# Substitution by substitution: a minibinder for a DUF7352 protein

The target is a DUF7352 domain-containing protein from Pseudomonas.

Target sequence: MKTVHKHVIPTGPDGLELQLPQGFRLLKAEYLLVSKQVCCWIEVPTDPRLPLSALQLRLFRSGDGIPAAYAYVDTAIDALAPEAWHLYARQQEASRQVA

Starting binder: GRMSRRNYRRLRNRFLRFAREELSPSDFRELEELLESRYEQLRGTSPENILLYFIWAAEFIFSQSSSSSREIIRFRRLMAEAREAMKSLVRELQ

All structures and binding effects here are computed predictions, not measurements.

## Leu52Arg and Trp56Tyr

Both substitutions sit in binder helix 3. The parent, for now the starting design, has no reliable pose, so its contacts are unknown. The predicted effect on binding is roughly neutral, and the parent stays.

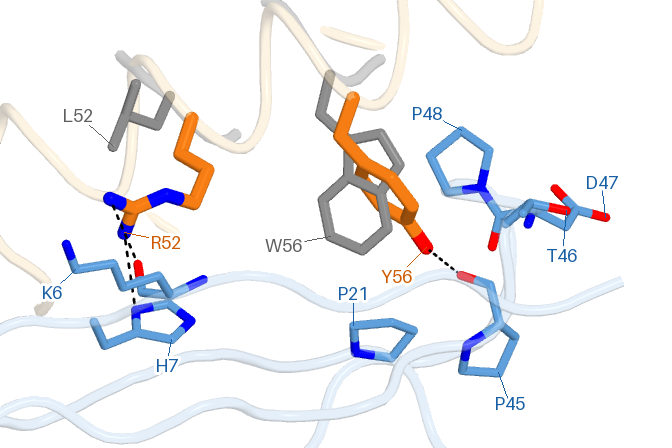
Leu52Arg and Trp56Tyr, with old side chains gray, new ones orange, and target residues including Lys6, His7 and Pro48 blue. The close-ups each come from a single predicted structure, whose polar contacts are dashed; a bond that most other predictions lack is treated as absent in the text.

## Gln41Ser and Trp56Tyr

A polar side chain in helix 2 shortens, and the ring system at 56 shrinks. In this variant, predicted binding is weaker than in the parent, with no dependable pose to explain why.

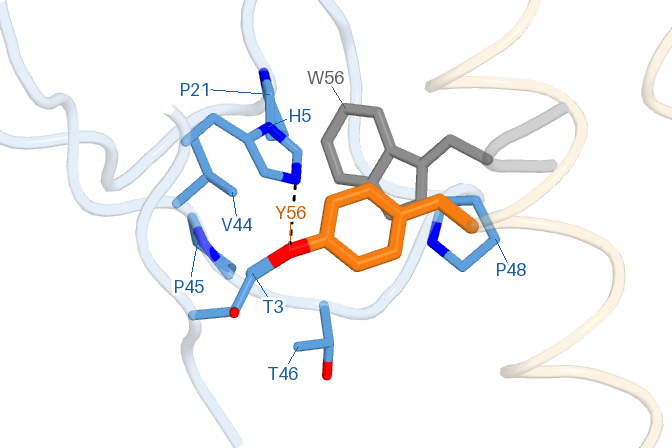
Trp56Tyr with target His5, Pro21 and Pro48.

## Leu34Tyr and Tyr53Thr

Helix 2 gains an aromatic ring while helix 3 gives one up. So, variant versus parent: the variant is expected to bind more weakly. Its placement remains uncertain.

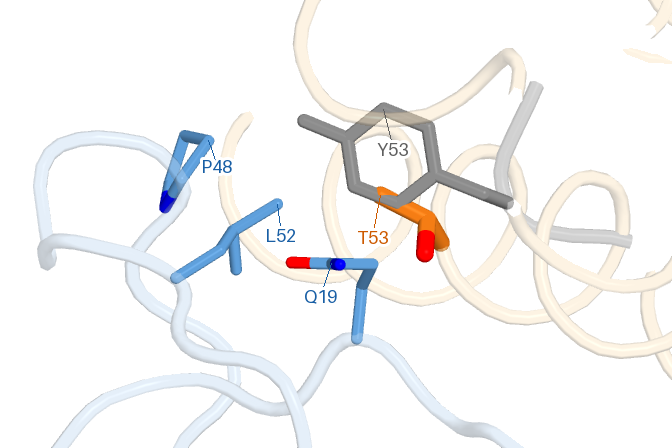
Tyr53Thr with target Gln19, Pro48 and Leu52.

## Glu30Gln and Tyr53Phe

These remove a negative charge from helix 2 and a hydroxyl from helix 3. If they go ahead, the parent is predicted to remain the better binder. Again, no clear pose emerges.

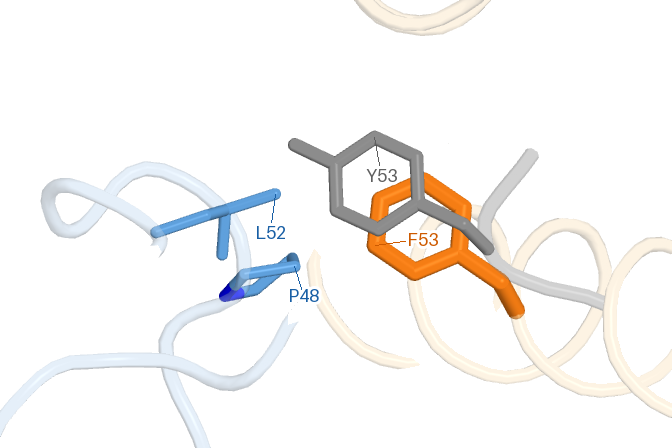
Tyr53Phe with target Pro48 and Leu52.

## Thr45His and Phe60Asp

Histidine enters the loop between helices 2 and 3, and an acid replaces a helix 3 ring. The computed effect on binding is detrimental, for reasons the uncertain pose cannot reveal.

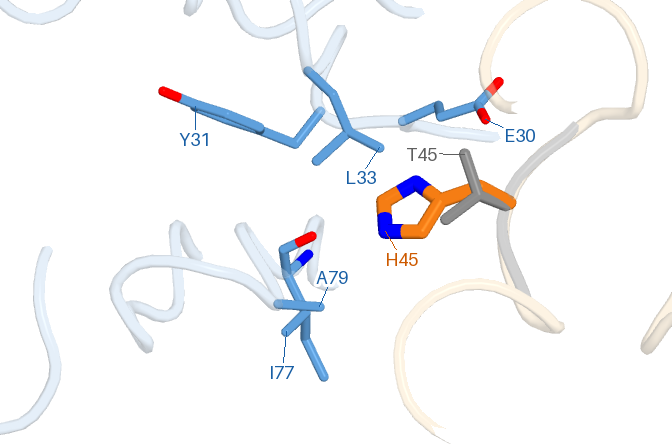
Thr45His with target Glu30, Tyr31 and Leu33, the old binder overlaid on the new pose.

## Thr45Val, Trp56Tyr and Phe60Tyr

The loop position turns hydrophobic, and two helix 3 aromatics become tyrosines. Modelled binding is weaker than in the parent, and the contacts remain unresolved.

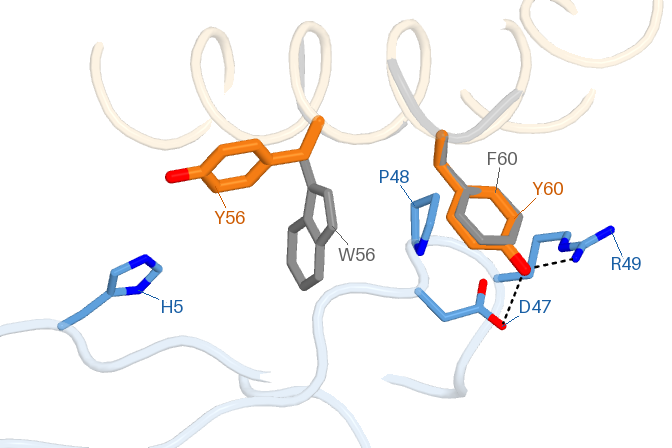
Trp56Tyr and Phe60Tyr with target His5, Pro48 and Arg49, the old binder overlaid on the new pose.

## Leu52Arg, Trp56Tyr and Phe60Tyr

All three make helix 3 more polar. Set against the parent, this variant is predicted to bind less tightly. It also lacks a settled pose, and the starting design is still the parent.

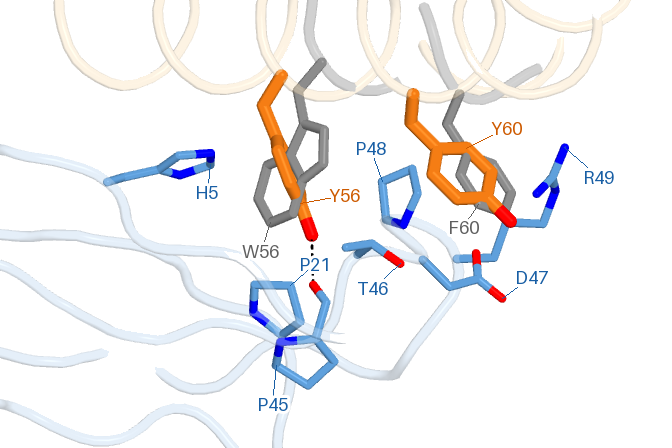
Trp56Tyr and Phe60Tyr with target His5, Pro21 and Pro45 through Arg49.

## Leu52Arg, Trp56Tyr and Ile61Tyr

Here the pair at 52 and 56 joins a new ring at 61, farther along helix 3. With these in place, the parent is predicted to be far outperformed, and the variant becomes the new parent.

A well-defined pose appears. Binder Arg52 hydrogen-bonds to the backbone of target Lys6 and leans on His7. Binder Tyr56 nestles among target His5, Pro21, Thr46 and Pro48, hydrogen-bonding to the backbones of Pro45 and Asp47.

Only Ile61Tyr separates this from the neutral first variant, so it makes the difference in this background. Yet Tyr61 only grazes target Arg49, which doesn't explain the gain. It may act indirectly, by influencing how the helices sit.

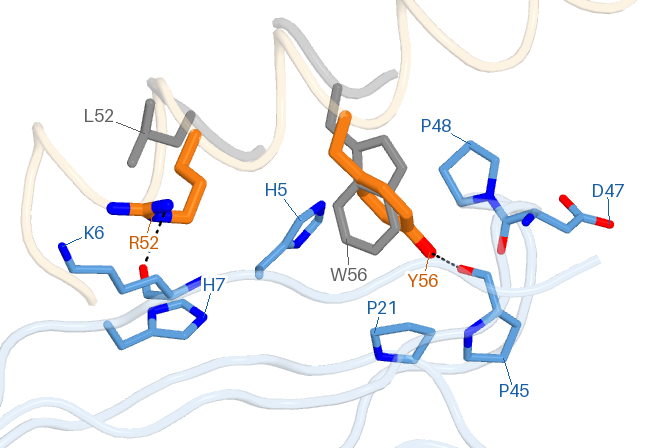
Leu52Arg and Trp56Tyr with target His5, Lys6, His7, Pro45 and Asp47.

## Gln41Leu, Ala57Arg and Phe60Asp

Binder Gln41 touches target Leu52 and makes a backbone hydrogen bond to Gln19. In helix 3, Ala57 meets target Pro48, and Phe60 covers target Thr46 through Arg49. The predicted effect of replacing them is strongly detrimental. The pose becomes unreliable, plausibly because arginine crowds the proline and aspartate puts a like charge near target Asp47.

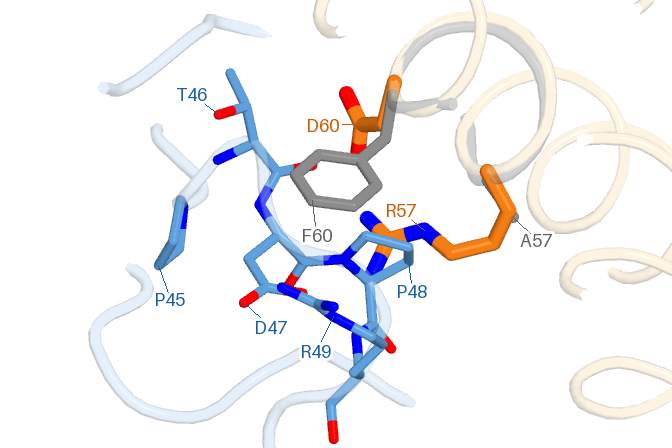
Ala57Arg and Phe60Asp overlaid on the parent's pose, with target Pro45 through Arg49.

## Gly44Ser, Asn49Gln and Phe60Tyr

Gly44, in the binder's loop, brushes target Glu17. In helix 3, Asn49 rests on target Leu18, and Phe60 lies along target Thr46 through Arg49. In this variant, predicted binding is stronger than in the parent, so all three substitutions carry forward.

Tyr60 keeps the ring's contacts and adds a hydrogen bond to target Arg49, a plausible but unisolated source of the gain. Ser44 skims target Glu17 and Gln19, binder Gln49 still meets Leu18, and binder Arg52 loses contact with target His7.

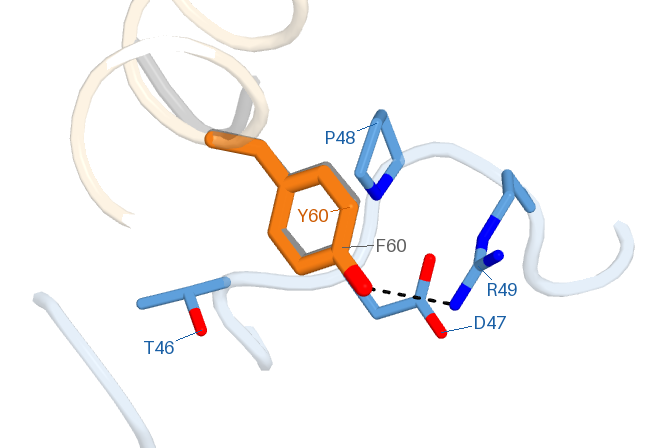
Phe60Tyr with target Thr46 through Arg49.

## Arg38Met, Tyr53Arg and Tyr60Arg

Arg38, in binder helix 2, hydrogen-bonds to the target backbone at Pro48, Arg49 and Leu50. Binder Tyr53 also bonds to Pro48's backbone, and both touch target Leu52. Tyr60 holds target Arg49. So, variant versus parent: the variant is predicted to bind far more weakly. No reliable pose survives, probably because several holds on one target loop change together.

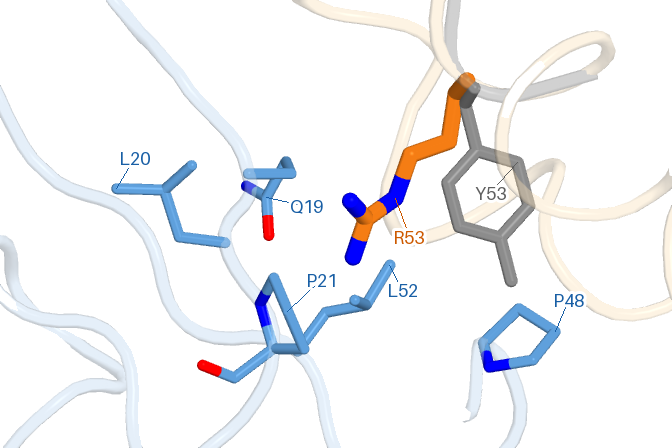
Tyr53Arg overlaid on the parent's pose, with target Gln19, Pro48 and Leu52.

## Arg38Glu, Tyr53Phe and Tyr60Gln

The same three loop-contacting residues undergo a charge reversal, a hydroxyl removal and a ring removal. If these go ahead, the parent is expected to be much the better binder. The pose is again uncertain. A likely factor is that neither the glutamate nor the phenylalanine side chain can donate hydrogen bonds to backbone carbonyls.

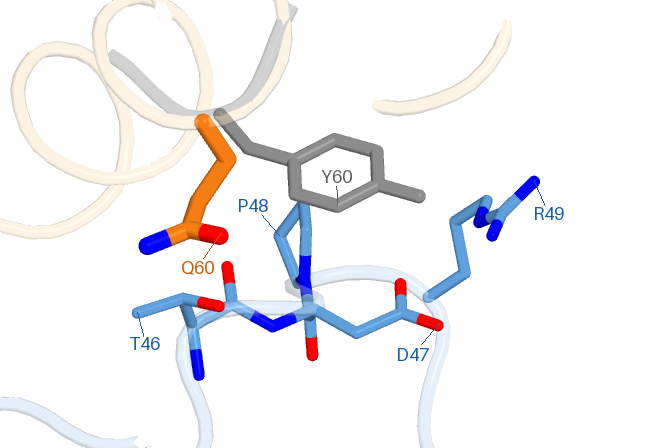
Tyr60Gln overlaid on the parent's pose, with target Thr46 through Arg49.

## Arg38Ile, Tyr53Phe and Ala57Phe

All three original residues contact target Pro48, and all three replacements are hydrophobic. The computed effect on binding is severely detrimental. Even with Tyr60 retained, the binder has no clear placement, perhaps through missing hydrogen bonds, crowding at 57, or both.

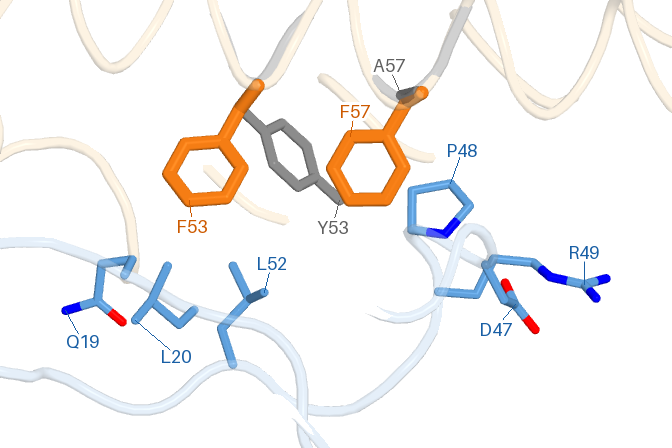
Tyr53Phe and Ala57Phe overlaid on the parent's pose, with target Pro48, Arg49 and Leu52.

## Leu34Met and Tyr60Trp

Binder Leu34 and Tyr60 both sit against target Pro48 and Arg49. In this variant, modelled binding is weaker than in the parent. The replacements preserve that packing, but Trp60 lacks the hydrogen bond to Arg49, and binder Tyr53 stops packing against Pro48. This suggests a larger ring may not make up for tyrosine's hydroxyl, though Met34 could also contribute.

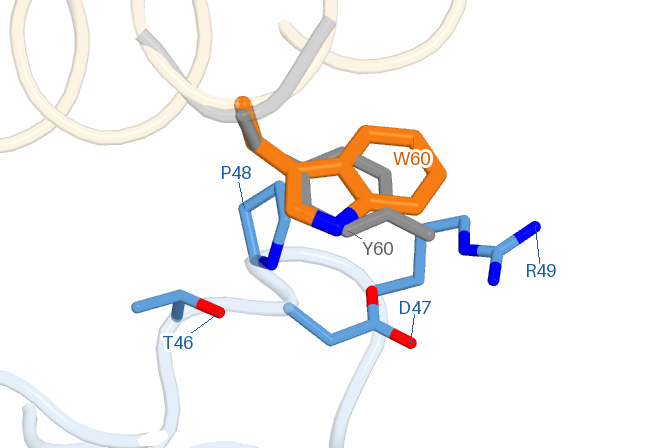
Tyr60Trp with target Thr46 through Arg49.

## Gln41Ser, Thr45Tyr and Tyr60Phe

Binder Gln41 and Thr45 both contact target Gln19, while Tyr60 bonds to target Arg49. Compared with the parent, the variant is predicted to bind far less tightly. It has no trustworthy pose. An earlier parent held its pose with Phe60, so the shorter side chain at 41 or the bulk at 45 probably plays a part.

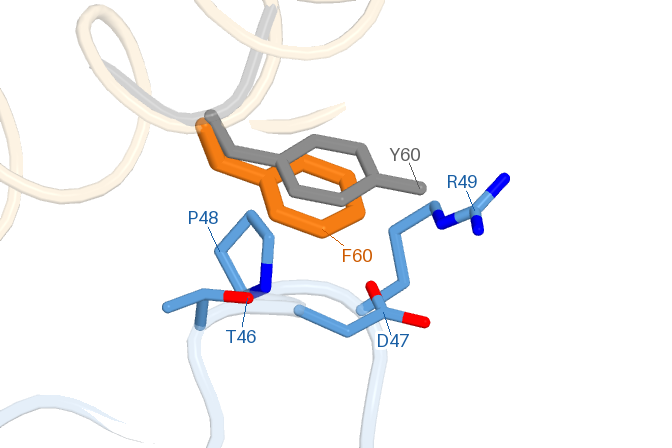
Tyr60Phe overlaid on the parent's pose, with target Thr46 through Arg49.

## Arg12Leu and Thr45Val

Arg12, in binder helix 1, has no consistent target contact, while Thr45 rests on target Gln19. With both replaced, the parent is predicted to be outperformed, and this variant takes over.

Val45 now spans target Glu17, Leu18 and Gln19. Binder Gln49 additionally reaches target Leu16, while Tyr53 gives up its packing on target Pro48. Valine resembles threonine in shape but is nonpolar, which may let it lie closer to this strand. Leu12 makes no steady contact either, but an indirect contribution remains possible.

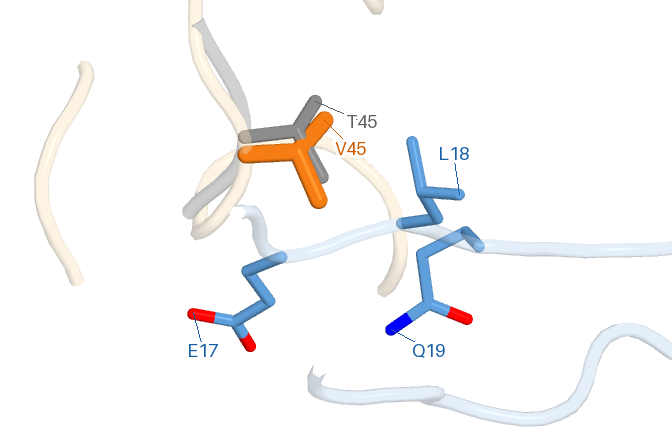
Thr45Val with target Glu17, Leu18 and Gln19.

## Ala57Val and Tyr61Trp

Two helix 3 residues grow: Ala57, which abuts target Pro48, and Tyr61, which grazes target Arg49. The predicted effect on binding is strongly detrimental, and the pose becomes uncertain. Even valine may be too large at 57, or tryptophan may upset whatever Tyr61 contributes.

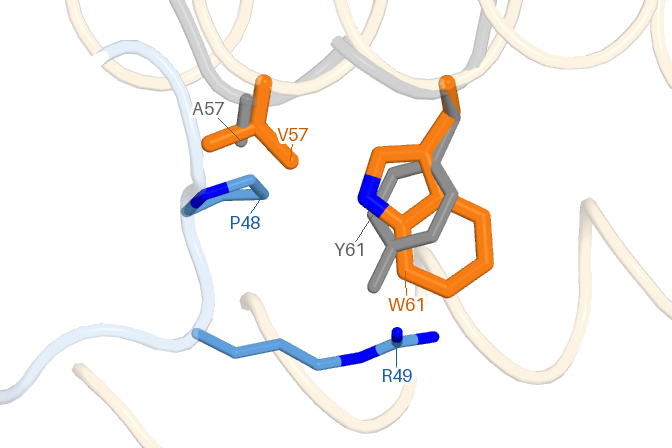
Ala57Val and Tyr61Trp with target Pro48 and Arg49.

## The resulting design

The best design is the Arg12Leu and Thr45Val variant, which also inherits Gly44Ser, Asn49Gln, Leu52Arg, Trp56Tyr, Phe60Tyr and Ile61Tyr. It is predicted to bind far better than the start, through a confidently modelled interface.

Final binder: GRMSRRNYRRLLNRFLRFAREELSPSDFRELEELLESRYEQLRSVSPEQILRYFIYAAEYYFSQSSSSSREIIRFRRLMAEAREAMKSLVRELQ

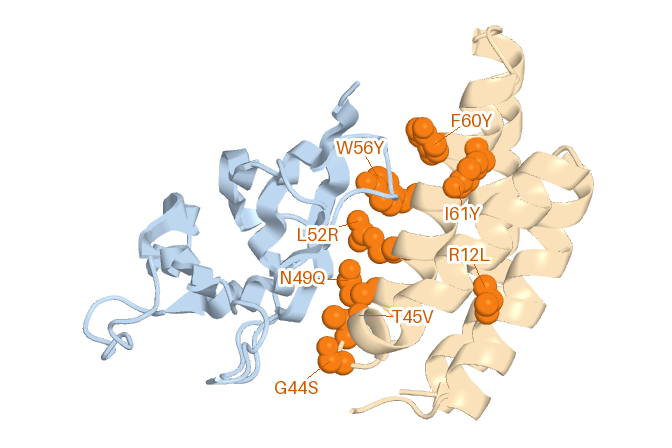
The final complex, with the target pale blue, the binder pale orange and side chains that differ from the start as orange spheres.

## What this target wants from a binder

The predictions favor surrounding the target loop at Pro48 and hydrogen-bonding to its exposed backbone. Binder Arg38, Tyr53 and Tyr56 supply those bonds, Tyr60 adds a ring and a bond to target Arg49, and Leu34 and a small Ala57 provide nonpolar packing.

Along the target strand from Leu16 to Gln19, they favor binder Gln41, Leu42, a compact Val45 and Gln49, while the long binder Arg52 reaches the backbone of target Lys6. Tyrosine is favored at 61 alongside Arg52 and Tyr56, despite minimal contact.

The predictions disfavor removing hydrogen-bond donors at 38 and 53, enlarging 57, and replacing Tyr60. Each of these was tested together with other substitutions, so their individual costs remain inferences.